# Fitting a nanobody to the LTD domain of human lamin tail domain-containing protein 1

How does a binder cover oily side chains without stranding the polar groups beside them? This site on the LTD domain of human lamin tail domain-containing protein 1 poses that problem: isoleucines and a tryptophan lie on its strands, among asparagines, glutamines and loops with exposed backbone. Nothing here is measured at the bench; structures and outcomes alike are computed predictions.

Target sequence: EVGQFTSSSLGDVEIAEVNVKGLFVKLINSSLDKEMAIGDHILQQNVNGQTISLYRFLPNIVMQANSTVTVWAAASEAKHQPPSDFLWKEQDKFRASPDCITILCKPNGQAIAWYTPIH

Starting nanobody (VHH): QVQLQESGGGLVQAGGSLRLSCAASGRTSSINAMGWYRQAPGKEREFVATIFWSGVLDYADSVKGRFTISRDNAKNTVYLQMNSLKPEDTAVYYCAASTFGDGLPPSIMERMMAYWGQGTQVTVSS

This is the structural model for those sequences.
Amino acid sequence: EVGQFTSSSLGDVEIAEVNVKGLFVKLINSSLDKEMAIGDHILQQNVNGQTISLYRFLPNIVMQANSTVTVWAAASEAKHQPPSDFLWKEQDKFRASPDCITILCKPNGQAIAWYTPIH
Amino acid sequence: QVQLQESGGGLVQAGGSLRLSCAASGRTSSINAMGWYRQAPGKEREFVATIFWSGVLDYADSVKGRFTISRDNAKNTVYLQMNSLKPEDTAVYYCAASTFGDGLPPSIMERMMAYWGQGTQVTVSS
Repeated sequence: EVGQFTSSSLGDVEIAEVNVKGLFVKLINSSLDKEMAIGDHILQQNVNGQTISLYRFLPNIVMQANSTVTVWAAASEAKHQPPSDFLWKEQDKFRASPDCITILCKPNGQAIAWYTPIH
Repeated sequence: QVQLQESGGGLVQAGGSLRLSCAASGRTSSINAMGWYRQAPGKEREFVATIFWSGVLDYADSVKGRFTISRDNAKNTVYLQMNSLKPEDTAVYYCAASTFGDGLPPSIMERMMAYWGQGTQVTVSS
């Protein structure tokens, strides 16, 4: 079943999409002129209060203004091509079900973007 | 697994005070936030307060200045000191805990609460 989701953020970096087949999570930096440091940031998924997956960006990753970054699950068979495309070989698929909340956090754990089901 | 046990509820006259406690037991090392929610009969459950292990505190507007959430780190216990109680504070108060830290708005944080207590009744008489 495909759910509907909304994206929210404290700043300019948002989660633009969790692919409905679980093949990727796409981030967007909507700033027209500011790059955003995302090194050591954590992309995680939560179902019913439990963290079910956790991806940490390597240090020194920067999103350019008005750009996207995609984290690909292993099932996608995508290539690892930083700084725009990161292959997460340890995760077969992301959860895309309507019971899942996807969250981007600073290294200290503070949430800065979330992708939540509308219902 | 984590178990939460509330205590300290009861009957109090308007203007009075109560202190609620919530003790967490079990595999508590993963807890990064605990909070209080309340539900009056016929109403939706509403956010009251959350304390994050980061030190951040969050309160519903309706209780700011009257309620204080605090934590005893040594005991994995959080408290809700409720002062200047009003009849509209009457509800079952639930303790909840999450493995997630701060940053989310209260409505989203509620969905991140993995563990819930059974609730304790607070009744404020006029």

Residues are numbered sequentially along each chain, without an antibody numbering scheme. The starting binder meets the target through CDR3, its third variable loop. Each round modifies the current lead, the best design so far.

## Round 1

Does serine in place of the binder's Arg111 cost any binding?

Prediction: Yes, binding weakens. This CDR3 arginine rests against the target's Ile101 and Pro117, whereas serine cannot be placed with confidence. Arginine has a long hydrocarbon stem beneath its charge, and serine probably lacks the reach to cover those nonpolar residues. Arg111 stays.

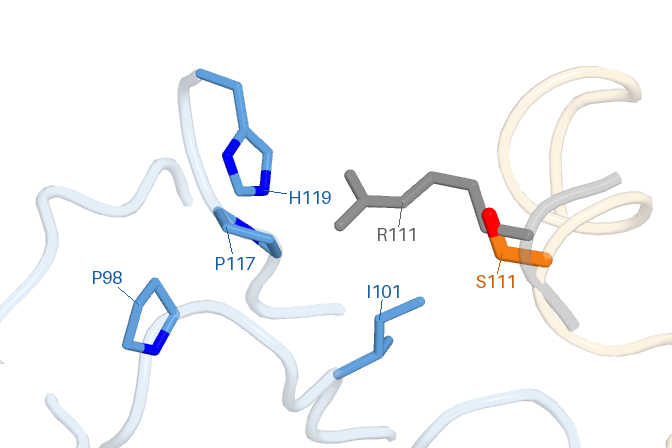
Serine in place of Arg111, with the old side chain gray, the new one orange, and target Pro98, Ile101, Pro117 and His119 blue. Dashes in these pictures mark polar contacts in a single prediction; the text counts only contacts that most of the models share.

## Round 2

Is leucine in place of Met112 positive, negative or null for affinity?

Prediction: Positive, most likely. In CDR3, methionine contacts target Asn46, Ile101 and Ile103; leucine keeps Asn46 and Ile101. The backbone of binder Ala114 gains a hydrogen bond to target Gln50, while binder Phe100 and Asp102 lose their contacts with target Ala111. Leucine is less flexible and may be cheaper to hold still, though the contacts alone do not explain the gain. Leu112 is carried forward.

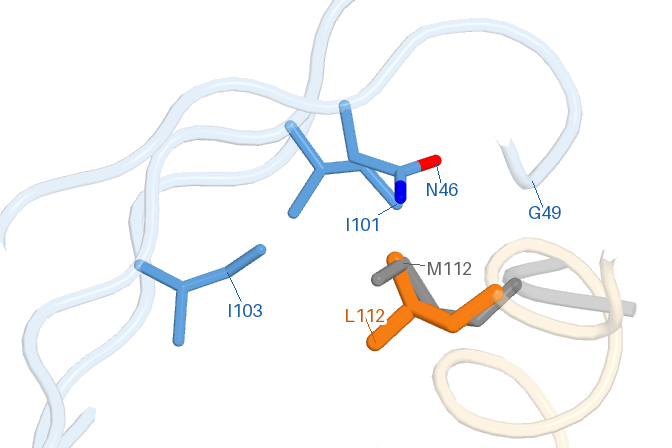
Leucine in place of Met112, beside target Asn46, Gly49, Ile101 and Ile103.

## Round 3

With asparagine in place of Thr99, how does the binder compare with the current lead?

Prediction: It binds comparably. This CDR3 threonine has no consistent partner, and asparagine only grazes target Thr51. Binder Leu112 also slips off target Ile101. Exchanging small polar residues at the margin seems to matter little, and Thr99 remains.

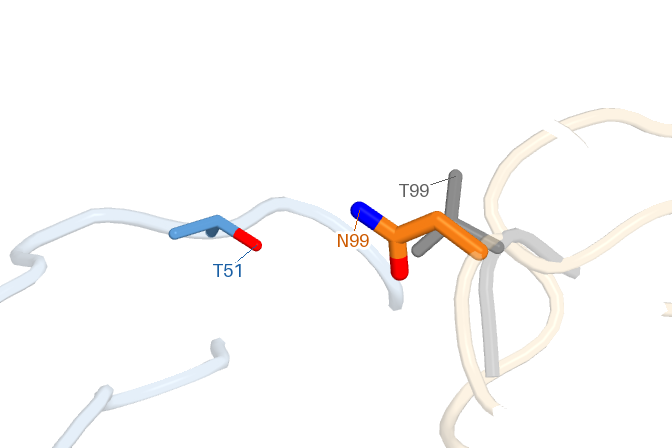
Asparagine in place of Thr99, beside target Thr51.

## Round 4

Do leucine in place of Asn32 and glycine in place of Ala114 together improve binding?

Prediction: Yes. In CDR1, Asn32 makes no lasting contact, while leucine brushes target Asn108 and Gly109. In CDR3, glycine gives up alanine's packing against target Gly49 but keeps the backbone hydrogen bond to Gln50.

Binder Phe100 now reaches target Asn46, and binder Gly101 and Asp102 form backbone hydrogen bonds with target Gly109 and Ala111, respectively. The loop may be better seated, but this round cannot tell us which replacement is responsible. Both join the current lead.

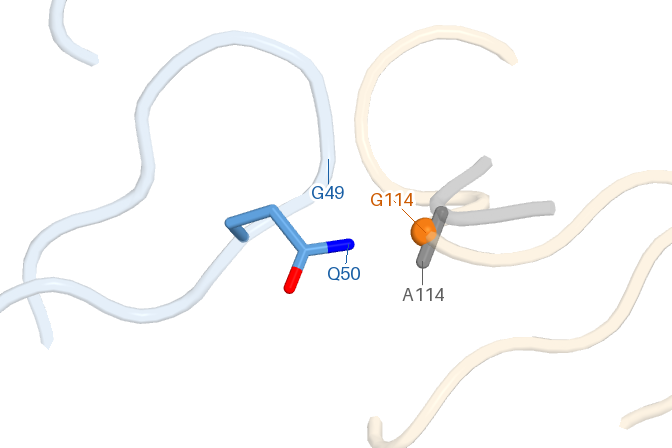
Glycine in place of Ala114, beside target Gly49 and Gln50.

## Round 5

Would you expect tyrosine in place of Met113, with serine in place of Gly114, to help the binder engage?

Prediction: No, the pair should hinder engagement severely. Tyrosine, like methionine, merely skims target Gly49. Serine bonds to the backbone of that glycine, and the bond to target Gln50 disappears. Elsewhere in CDR3, Ile108 leaves target Thr116 and Arg111 loses its backbone bond with target Gly49, although Asp102 gains contact with target Gln110. Added bulk at either position could be displacing the loop. Neither replacement is kept.

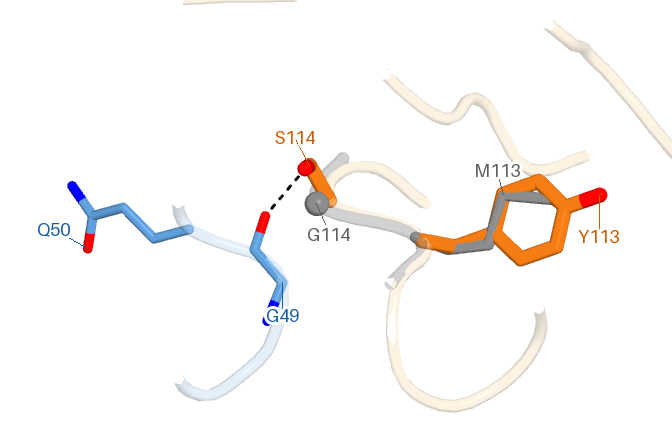
Tyrosine in place of Met113 and serine in place of Gly114, beside target Gly49 and Gln50.

## Round 6

What is the verdict on serine in place of Phe100?

Prediction: Strongly detrimental. This CDR3 phenylalanine lies against target Gln44, Asn46, Ile103 and Cys105. Serine instead hydrogen-bonds to target Asn46 and Thr51 and, through its backbone, to Gln44. The backbone bond with target Gly109 passes from binder Gly101 to Asp102. New hydrogen bonds largely replace bonds to water, so they probably cannot repay the lost nonpolar packing. Serine is set aside.

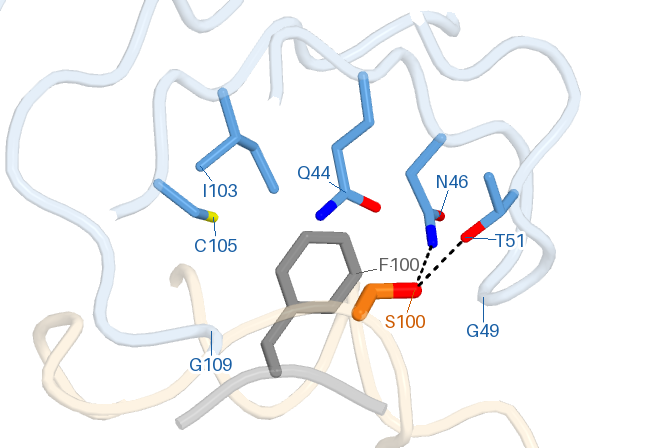
Serine in place of Phe100, beside target Gln44, Asn46, Gly49, Thr51, Ile103, Cys105 and Gly109.

## Round 7

Does phenylalanine in place of Leu104 cost any binding?

Prediction: Yes, binding declines. This CDR3 leucine covers target Ala111 and Trp114, while the ring keeps only Trp114. Binder Phe100 loses target Asn46 and Cys105, and binder Gly101 loses its bond with target Gly109, though binder Arg111 gains one to the backbone of target Pro98. The larger side chain may push its neighbours out of position. Leu104 stays.

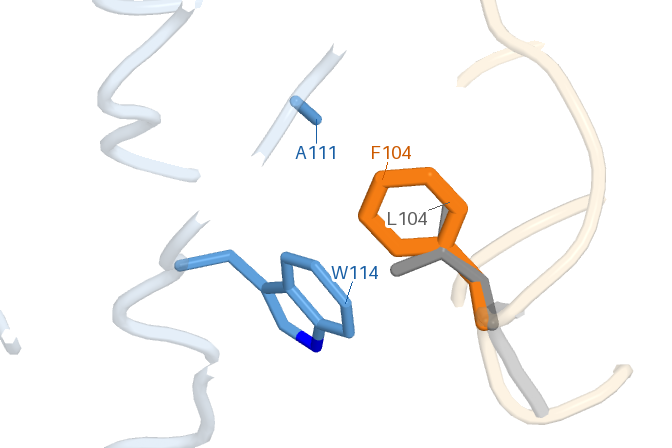
Phenylalanine in place of Leu104, beside target Ala111 and Trp114, with the old binder overlaid on the new pose.

## Round 8

How would you rate isoleucine in place of the binder's Gly103 for affinity: positive, negative or null?

Prediction: Null, most likely. This CDR3 glycine lightly touches target Leu10, Ala111 and Trp114; isoleucine finds no stable partner. Binder Gly101 and Asp102 lose their backbone pairing with the target, but Asp102 bonds to target Ala111 in another way and leans on Gln110. Binder Phe100 trades target Asn46 for Ala111. These shifts appear to cancel, and Gly103 is retained.

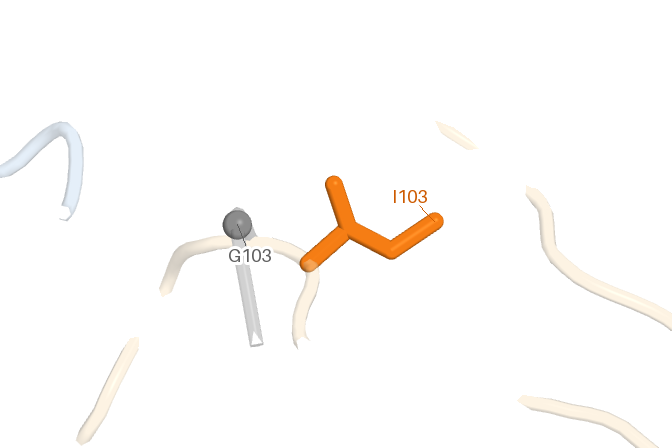
Isoleucine in place of Gly103, with the old binder overlaid on the new pose and no target residue near enough to draw.

## Round 9

With alanine back in place of Gly114, how does the binder compare with the current lead?

Prediction: It binds about as well. The backbone bond to target Gln50 gives way to faint contact with Gly49 and Gln50. Meanwhile, binder Asp102 engages target Gln110, and binder Ile108 reaches target Ile101. Because this variant keeps Leu32 without Gly114, it suggests that the CDR1 leucine supplies much of the gain in round 4. The current lead keeps glycine.

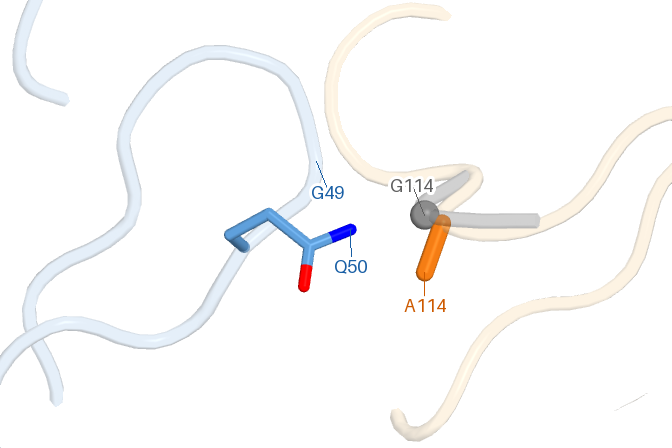
Alanine in place of Gly114, beside target Gly49 and Gln50.

## Round 10

Does isoleucine in place of Leu104 improve binding?

Prediction: No, it is roughly neutral. Both isomers sit against target Ala111 and Trp114. Binder Phe100, Asp102 and Leu112 lose contacts with target Asn46, Ala111 and Ile103, respectively, without evident penalty. An aliphatic side chain of this size seems sufficient, wherever it branches. Leu104 remains.

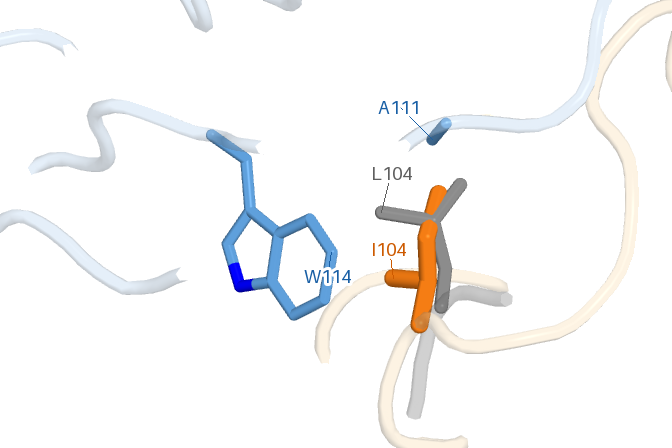
Isoleucine in place of Leu104, beside target Ala111 and Trp114.

## Round 11

Would you expect serine in place of Thr99, with leucine in place of Arg111, to help engagement?

Prediction: No, they should hinder it. Serine grazes target Thr51 just as threonine now does. Leucine preserves arginine's backbone bond with target Gly49 and its contact with Ile101, but misses Pro117. Binder Ile108 gains target Trp114, while binder Phe100 loses target Asn46 and binder Asp102 loses its bond with target Ala111. Shorter reach at position 111 would agree with round 1, although the two effects cannot be separated. Both replacements are dropped.

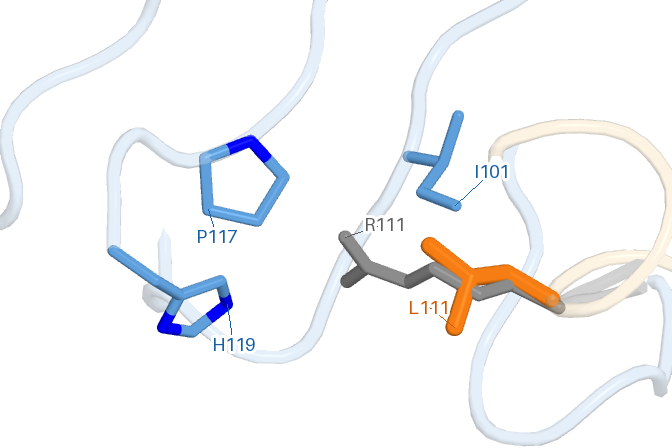
Leucine in place of Arg111, beside target Ile101, Pro117 and His119.

## Round 12

What is the verdict on tryptophan in place of Leu104?

Prediction: Highly detrimental. Tryptophan keeps leucine's partners, target Ala111 and Trp114, and adds target Ile103. Binder Arg111 also bonds to the backbone of target Pro98. Yet binder Phe100 leaves target Cys105, and binder Gly101 and Asp102 lose their backbone bonds to the target. As in round 7, a bulky ring probably unseats the surrounding loop, even when it touches more of the target itself. The current lead is unchanged.

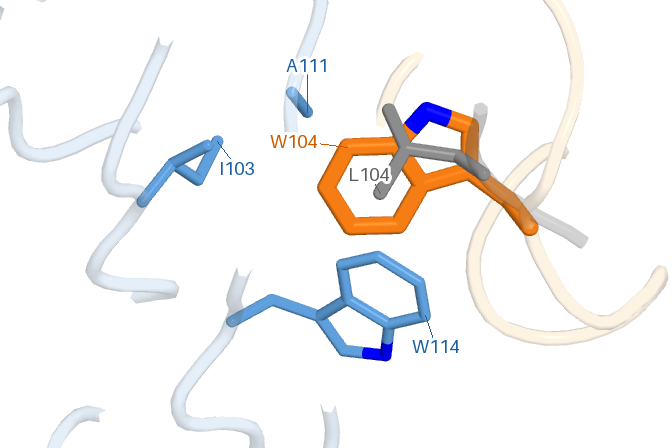
Tryptophan in place of Leu104, beside target Ile103, Ala111 and Trp114.

## Round 13

Does aspartate in place of Phe100 cost any binding?

Prediction: Yes, a great deal. Where phenylalanine covers target Gln44, Asn46, Ile103 and Cys105, aspartate has no reliably modelled position. Stripping water from a charge is expensive, and this partly nonpolar patch probably offers little in return. Aspartate is not kept.

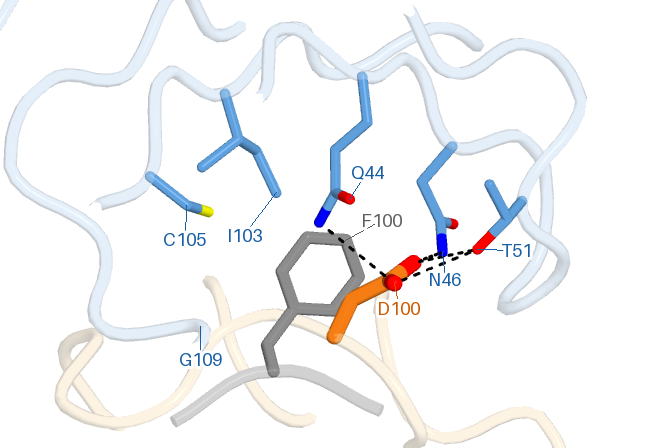
Aspartate in place of Phe100, beside target Gln44, Asn46, Thr51, Ile103, Cys105 and Gly109.

## Round 14

Is valine in place of Phe100 positive, negative or null for affinity?

Prediction: Strongly positive, most likely. Of the ring's partners on the target, valine keeps only Ile103, and binder Asp102 gains a hydrogen bond to target Gln110. Unlike serine or aspartate, valine is nonpolar, and its compact shape may let the loop settle more comfortably than phenylalanine does. The contacts do not fully explain so large a gain. Val100 is carried forward.

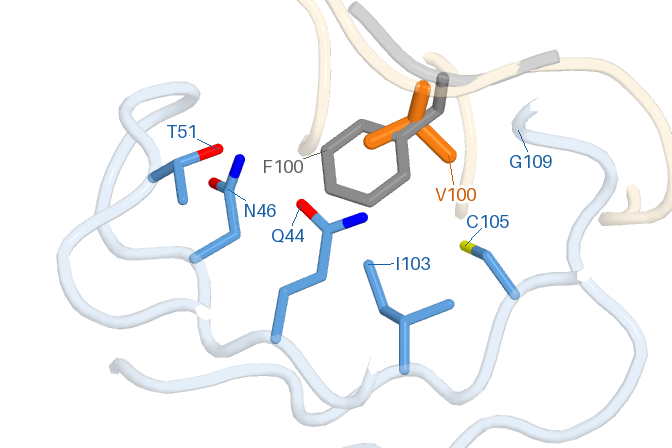
Valine in place of Phe100, beside target Gln44, Asn46, Thr51, Ile103, Cys105 and Gly109.

## What this target wants

The best design overall combines Leu32, Val100, Leu112 and Gly114. It is predicted to bind far better than the start, with a confidently modelled interface.

Final sequence: QVQLQESGGGLVQAGGSLRLSCAASGRTSSILAMGWYRQAPGKEREFVATIFWSGVLDYADSVKGRFTISRDNAKNTVYLQMNSLKPEDTAVYYCAASTVGDGLPPSIMERLMGYWGQGTQVTVSS

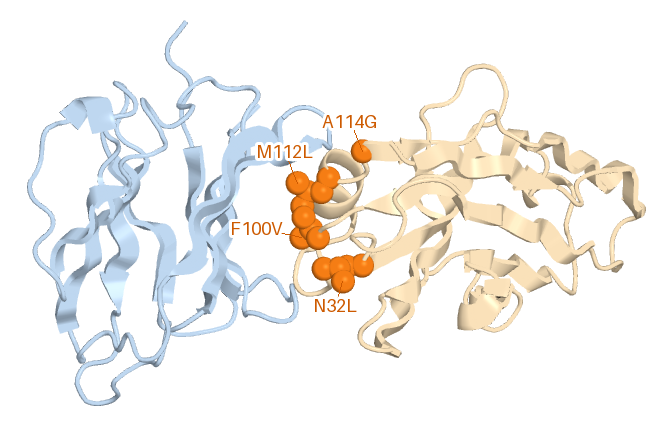
The whole final complex, with the target pale blue, the binder pale orange, and side chains that differ from the start as orange spheres.

The predictions favor a CDR3 that lays modest aliphatic side chains on the target's nonpolar residues. That means valine at binder position 100 against target Ile103, leucine or isoleucine at 104 against target Ala111 and Trp114, and leucine at 112 against target Asn46, Ile101 and Ile103. They also favor the long binder Arg111, which spans target Ile101 and Pro117 and, in the final design, hydrogen-bonds to His119.

Binder Pro105 and Ile108 add packing against target Trp114 and Thr116, though neither is varied here. The backbones of binder Gly101, Asp102, Arg111 and Gly114 satisfy nearby polar groups. In CDR1, leucine appears useful at position 32, while binder positions 99, 103 and 114 tolerate asparagine, isoleucine and alanine, respectively.

The predictions disfavor polar or charged side chains at binder position 100, aromatic rings at 104, shorter residues at 111, and the combination of Tyr113 with Ser114. On this surface, a side chain's fit with the rest of its loop appears to matter more than how much of the target it touches.